Biochemist: Which surface of the target does this binder cover?

The target is SKP1-like protein 7 from Arabidopsis thaliana: MSTKKIMLKSSDGKMFEIEEETARQCQTIAHMIEAECTDNVIPVSNVTSEILEMVIEYCNKHHVDAANPCSDEDLKKWDKEFMEKDQYTIFHLMNAAYDLHIKSLLALAYQTVADMVNDNKWAFE

The starting design is a 69-residue minibinder: SPSRSNLSKEERRKLYLAVVDALFRYFRRNGITFISKRKFDRLQRRIKRMIRSGASFDEIVAAINRFLQ

Folding the sequences together gives this model.
Amino acid sequence: MSTKKIMLKSSDGKMFEIEEETARQCQTIAHMIEAECTDNVIPVSNVTSEILEMVIEYCNKHHVDAANPCSDEDLKKWDKEFMEKDQYTIFHLMNAAYDLHIKSLLALAYQTVADMVNDNKWAFE
Amino acid sequence: SPSRSNLSKEERRKLYLAVVDALFRYFRRNGITFISKRKFDRLQRRIKRMIRSGASFDEIVAAINRFLQ
């Protein structure tokens, strides 16, 4: 069926294979695919492999298959668990989301930082 | 500043978000794509200390600029 794959190359040179349909959630990557500026490898030059792996995981979860739609409640729970990361990682996810034009991930990252301030683990001590 | 030492939880939240946004914009303006975890954690500790001490947004941004230069 629709199983076309593309390769993403992180800033540190690691290769990731993902579904083309999933990759099209990133406005920047969609433009590169439509411009045919790569054979089968799309460079993601400002995102390390560690962060790119997380971005791909996010995009895979948020790519809803019509046969198996995720409920809004399940997706919210997943997002909360996905953002159980240290602030350093969330900051880099924020940068990656901005560079890749993934508005939902950027908004999620900002909301996560906001929630951290209200959390006891962020106590200003 | 005495007024900063009395900030509500919500006011500290808003101040911190403004500082995070300023830090994010600083990285964009200067083309910075990497910071070590150690340096990032040190910067975060300084920001938290400044907020607790009642520092203004402008004072915190100035400290960020000095720290990252």

Structural biologist: It covers a mostly helical surface near the target's C-terminus. The binder's first helix lies across target Phe91, Tyr98, Tyr110, Val113 and Val117, while the following loop and second helix reach target Gln87 and Tyr88. All structures and binding effects here are computed from modelled interfaces, and none is measured.

Biochemist: What does R4K/D21L do in the first round?

Structural biologist: Predicted affinity is higher, so this becomes the template, the design on which further substitutions are made. In the first helix, binder Asp21 hydrogen-bonds to target Tyr110, whereas Leu21 rests against it, and a hydrophobic neighbour may suit that ring better. Binder loop position 4 has no lasting contact as arginine or lysine. Still, the pair changes together, so neither gets sole credit.

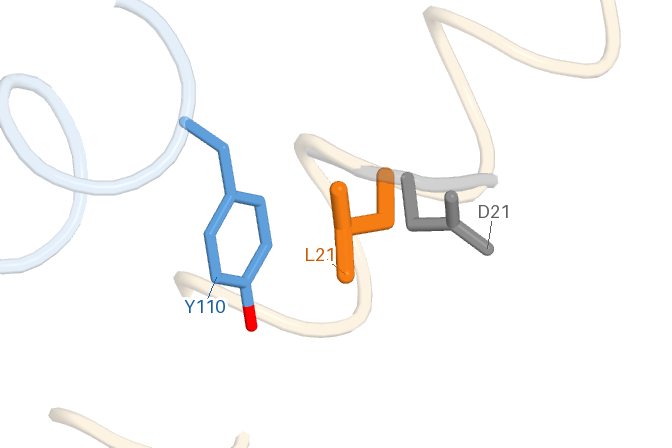
D21L beside target Tyr110, with the old side chain gray, the new one orange and target residues blue. Throughout, dashed lines are the polar contacts of just the one model drawn; the text goes by what most predictions agree on, which may be fewer bonds.

Biochemist: How about L23A/I35E?

Structural biologist: It gives slightly lower predicted affinity, and the template stays. Shortening binder Leu23 to alanine removes a first-helix contact with target Phe91. Loop position 35 keeps its hydrogen bond to target Tyr88, which uses the backbone. The lost packing may matter, though the binder also shifts.

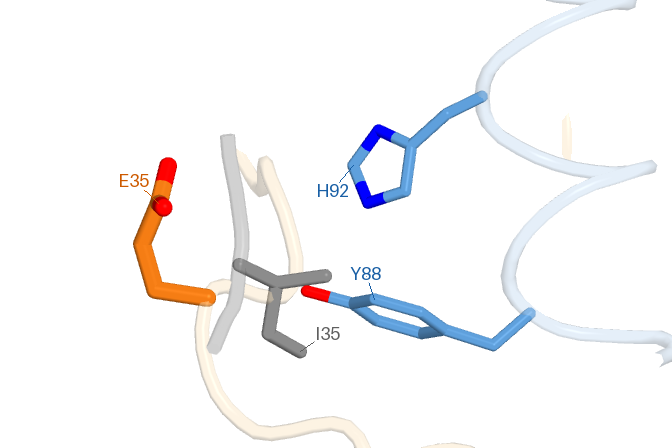
I35E with target Tyr88 and His92.

Biochemist: What happens with L17W/S36I?

Structural biologist: Predicted affinity is far lower. In the template, Leu17 in the first helix sits against target Ala114, and loop residue Ser36 only grazes target Tyr88. The variant cannot be placed reliably. Tryptophan may be too bulky here, but there are no trustworthy new contacts to show it.

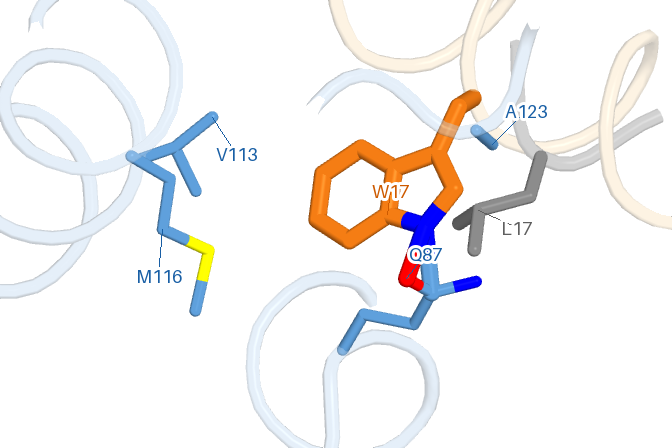
L17W near target Gln87, Val113, Met116 and Ala123, with the old binder overlaid on the new pose.

Biochemist: And the combination L17W/F40I?

Structural biologist: Again, predicted affinity falls a long way. The binder docks differently: position 17 leaves target Ala114 for Gln87, Ile90, Val113 and Met116. In the second helix, binder Phe40 lies against target Gln87, Tyr88 and Phe91, whereas Ile40 meets Phe91, His92 and Asn95. Added bulk at one site and a lost ring at the other could each disrupt the fit.

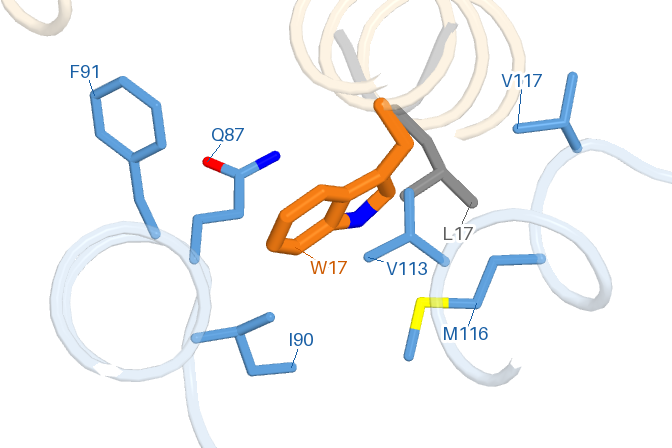
L17W among target Gln87, Ile90, Val113 and Met116, with the old binder superimposed on the new pose.

Biochemist: What does T33Q do alone?

Structural biologist: It makes predicted affinity much lower. Binder loop residue Thr33 touches target Asn46, and the longer glutamine adds hydrogen bonds to that residue and the backbone of target Ser45. But the binder shifts, losing its backbone bond to target Tyr88 and the contact between binder Leu23 and target Phe91. The new bonds seem not to repay that displacement.

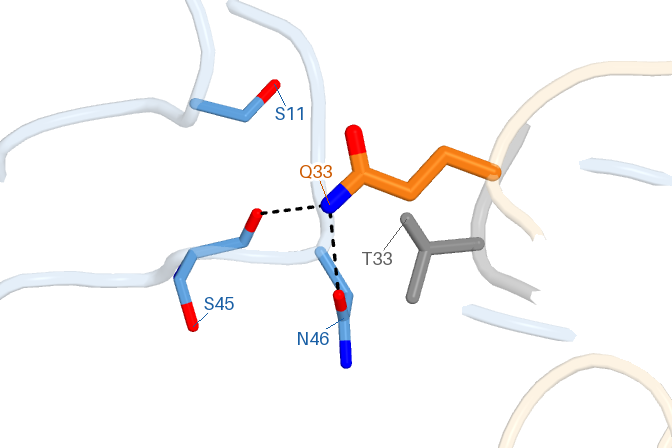
T33Q with target Ser11, Ser45 and Asn46.

Biochemist: Where does L23I/K37E leave things?

Structural biologist: Predicted affinity is about the same, and the pair is not kept. Binder Ile23 meets target Phe91 as leucine does. In the second helix, Glu37 retains lysine's contact with target Tyr88 but brings a negative charge near target Asp86. Any repulsion is apparently small or offset elsewhere.

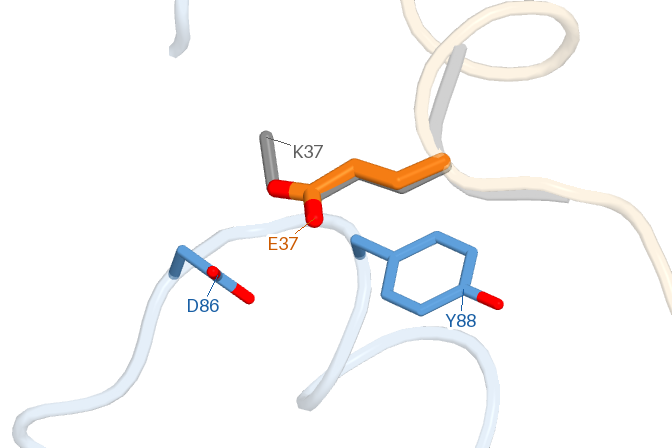
K37E beside target Asp86 and Tyr88.

Biochemist: What comes of F40V?

Structural biologist: Far lower predicted affinity, with no dependable placement of the binder. This isolates binder position 40: a small, branched valine probably cannot span target Gln87, Tyr88 and Phe91 as the phenylalanine ring does.

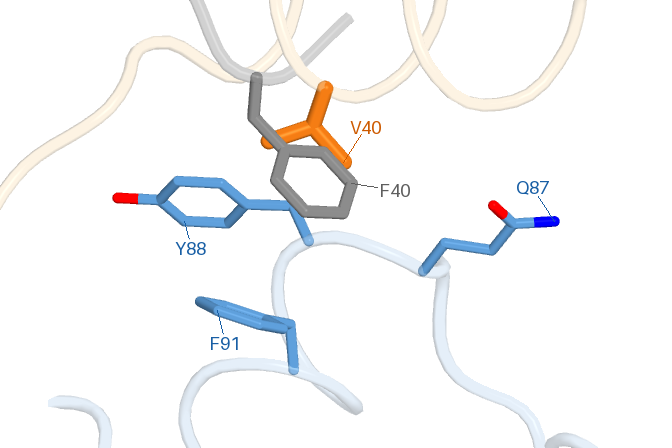
F40V with target Gln87, Tyr88 and Phe91.

Biochemist: How does R13K/F34E compare with the template?

Structural biologist: Predicted affinity is essentially unchanged, so the template stands. In the first helix, Arg13 touches target Val117 and hydrogen-bonds to Asn118; lysine stays on Asn118 and bonds to its backbone. Binder loop position 34 only brushes the target with either side chain, which may explain its tolerance.

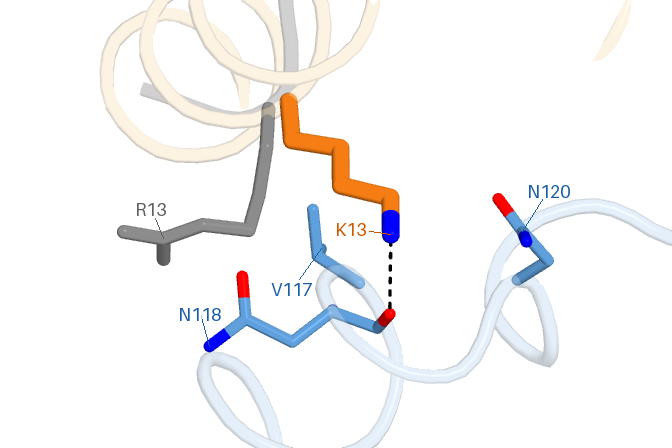
R13K near target Val117, Asn118 and Asn120.

Biochemist: And F24T/F34T?

Structural biologist: Predicted affinity is lower. Binder Phe24, in the first helix, lies against target Met94, Asn95 and Tyr98, a surface that threonine hardly reaches. Binder Thr34 gains a contact with target Thr48 and a hydrogen bond to Tyr88, but these probably cannot make up for the missing ring at position 24.

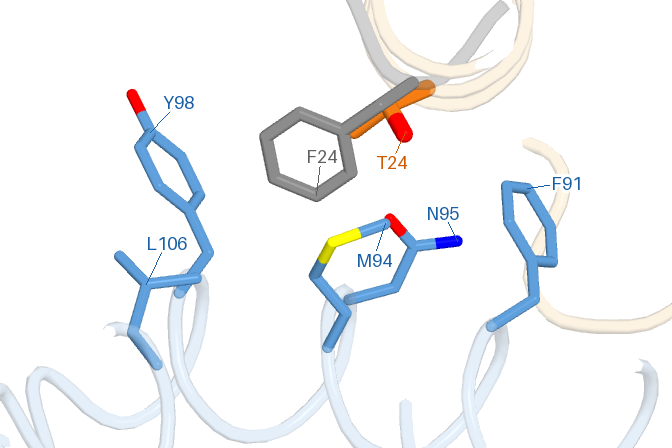
F24T among target Phe91, Met94, Asn95 and Tyr98.

Biochemist: What is the effect of R12Q?

Structural biologist: Predicted affinity holds roughly level, and the substitution is not carried forward. Binder Arg12, in the first helix, has no persistent partner. Glutamine reaches target Phe124, but that contact appears to add little.

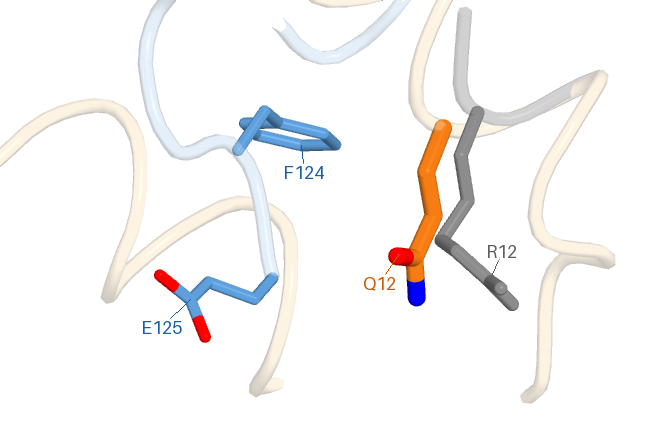
R12Q beside target Phe124 and Glu125.

Biochemist: How does F40Y fare?

Structural biologist: Predicted affinity is higher, and Tyr40 joins Lys4 and Leu21 in the template. The ring still lies against target Gln87, Tyr88 and Phe91, and the residue now hydrogen-bonds to Gln87. The gain plausibly comes from adding a polar interaction while preserving aromatic packing.

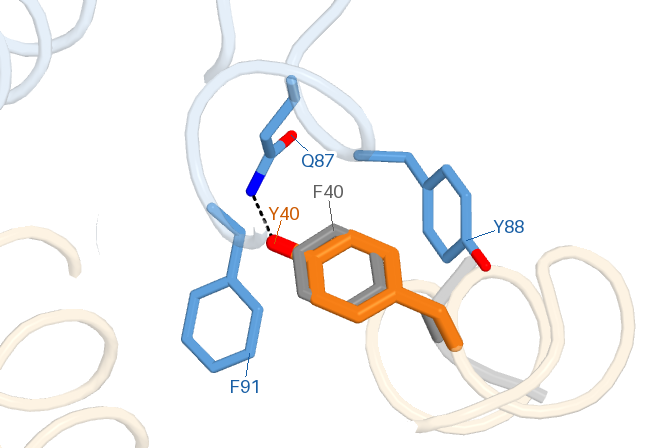
F40Y with target Gln87, Tyr88 and Phe91.

Biochemist: What about L21V?

Structural biologist: It lowers predicted affinity, so leucine stays. Binder Leu21 rests against target Tyr110, which the shorter valine only skims. This suggests that a hydrophobic side chain here also needs enough reach.

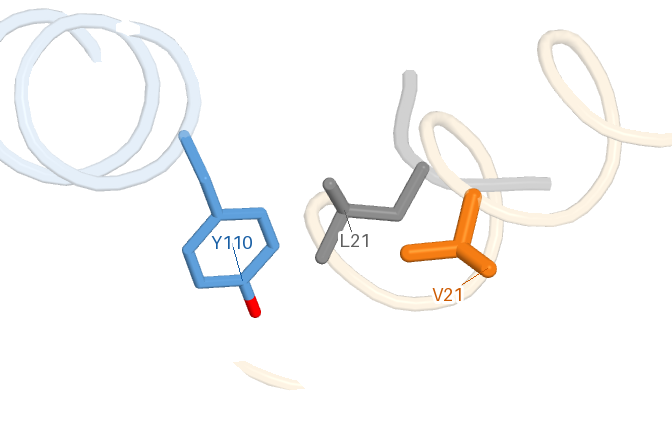
L21V beside target Tyr110.

Biochemist: And Y40H?

Structural biologist: There is little change in predicted affinity, and the template keeps tyrosine. Binder His40 still touches target Gln87 and Tyr88 but loses the Gln87 hydrogen bond and the Phe91 contact. A smaller aromatic ring may suffice, or a new salt bridge from binder Arg13 to target Glu125 may compensate.

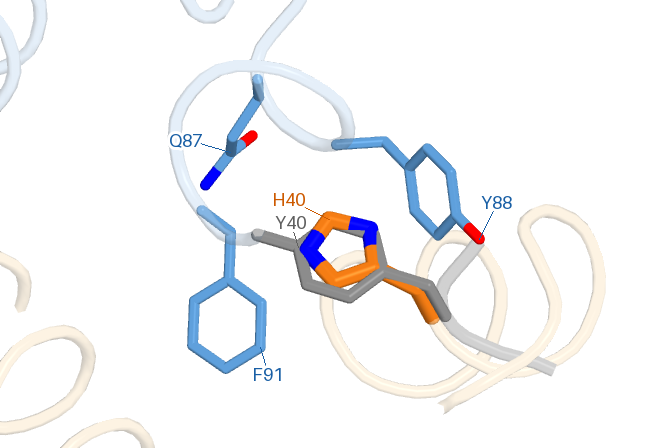
Y40H with target Gln87, Tyr88 and Phe91.

Biochemist: What does the round with S36V/Q44S give?

Structural biologist: Much lower predicted affinity. Binder position 36 still only grazes target Tyr88, and Ser44 in the second helix hydrogen-bonds to target Gln87 as glutamine does. Those contacts don't explain the drop, although binder Tyr40 losing its own bond to Gln87 may contribute.

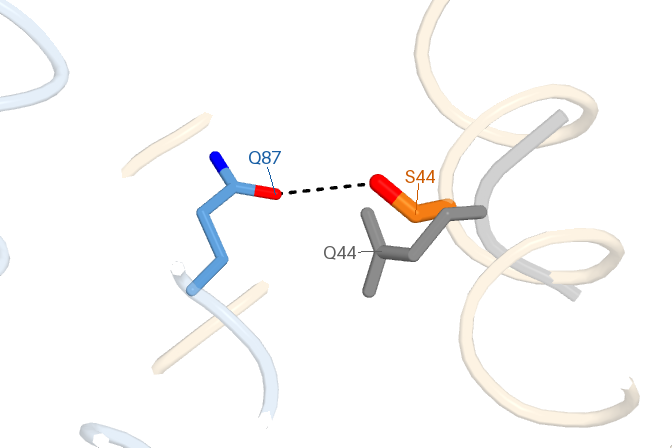
Q44S beside target Gln87.

Biochemist: What happens with I35S/Y40F?

Structural biologist: Predicted affinity is higher, making this the template. Binder Ile35 makes backbone hydrogen bonds to target Tyr88 and His92, and Ser35 keeps the first. Phe40 gives up the bond to target Gln87 but retains its packing. The binder shifts, bringing both Phe40 and Phe24 against target Trp122, with Phe24 also reaching target Phe91 and Val113. Since tyrosine is favoured over phenylalanine alongside Ile35, serine may permit this new seating, but no variant tests I35S as a lone substitution.

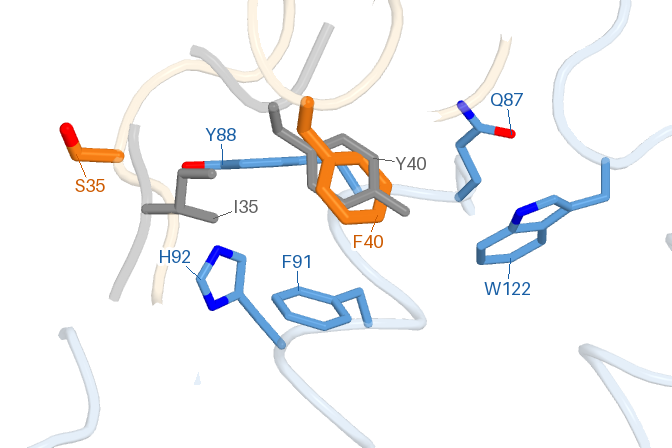
I35S/Y40F among target Gln87, Tyr88, Phe91, His92 and Trp122.

Biochemist: How about K37P/F40M?

Structural biologist: Predicted affinity drops steeply, and no reliable pose emerges. In the template, Lys37 touches target Asp86 and Tyr88, and Phe40 sits among three target aromatic residues. Proline could distort the second helix, and methionine lacks a flat ring; their effects can't be separated.

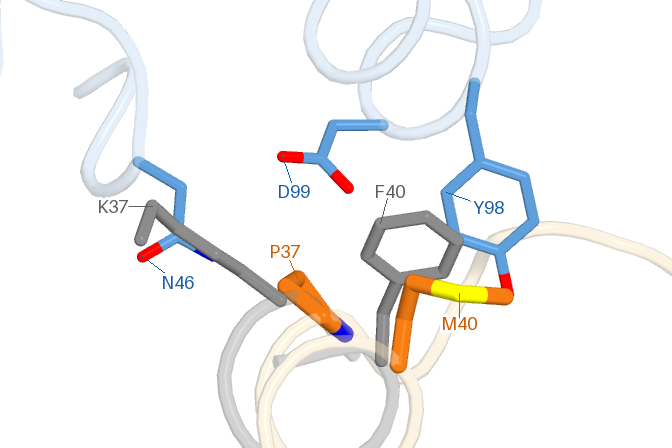
K37P/F40M near target Asn46, Tyr98 and Asp99, with the old binder overlaid on the new pose.

Biochemist: And R13S?

Structural biologist: Predicted affinity is far lower, so arginine stays. Binder Arg13 lies against target Asn118, whereas serine touches Val117 and bonds to its backbone. Elsewhere, binder Leu17 loses target Val117, and binder Phe24 loses target Val113 and Trp122. A long side chain here may help seat the whole helix, consistent with lysine being tolerated earlier.

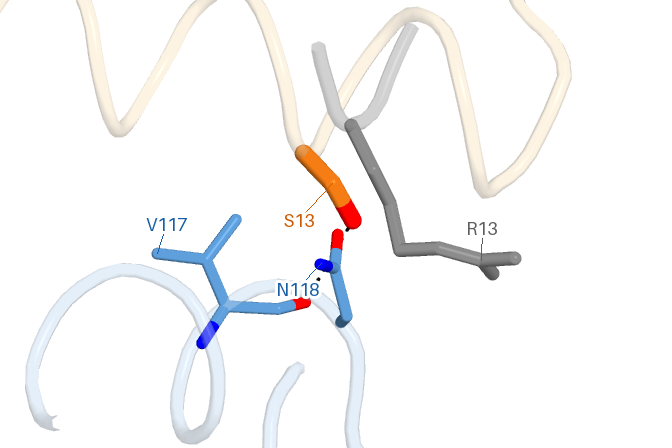
R13S beside target Val117 and Asn118.

Biochemist: Which design is best overall?

Structural biologist: The one carrying R4K/D21L/I35S, with position 40 back at phenylalanine. Its predicted affinity is far higher than the starting design's, and its interface is modelled with confidence.

Its sequence is: SPSKSNLSKEERRKLYLAVVLALFRYFRRNGITFSSKRKFDRLQRRIKRMIRSGASFDEIVAAINRFLQ

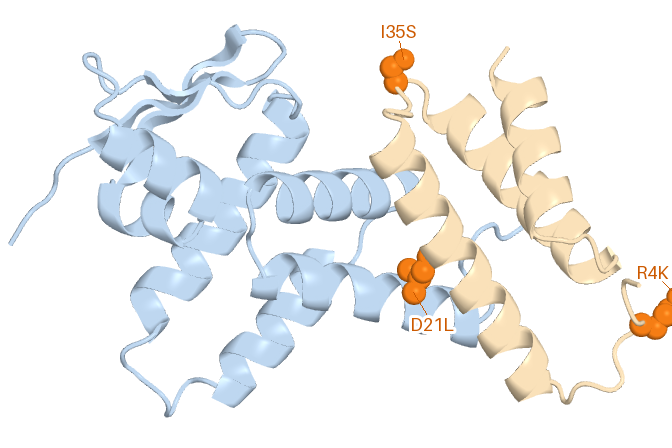
The final complex, with the target pale blue, the binder pale orange and side chains that differ from the start as orange spheres.

Biochemist: So what does this target want from a binder?

Structural biologist: The predictions favour an aromatic centre, with binder Phe24 against target Phe91, Met94, Val113 and Trp122, and a ring at binder position 40 against target Gln87, Tyr88, Phe91 and Trp122. Which ring does best seems to depend on the neighbouring loop. Along the binder's first helix, they favour Leu21 reaching target Tyr110, Leu17 beside target Ala114, and a long, basic residue at position 13 near target Asn118.

In the best design, the binder loop carries Ser35 and makes backbone hydrogen bonds to target Tyr88 and His92. The second helix adds polar contacts, from binder Gln44 to target Trp122 and from binder Arg49 to target Glu125, though neither is tested alone.

The predictions argue against valine at binder position 21 or 40, serine at 13 and glutamine at 33. Binder Trp17, Thr24, Pro37 and Ser44 are also suspect, but appear only in paired substitutions. Across these rounds, an extra hydrogen bond tends not to raise predicted affinity when it comes at the expense of the central packing.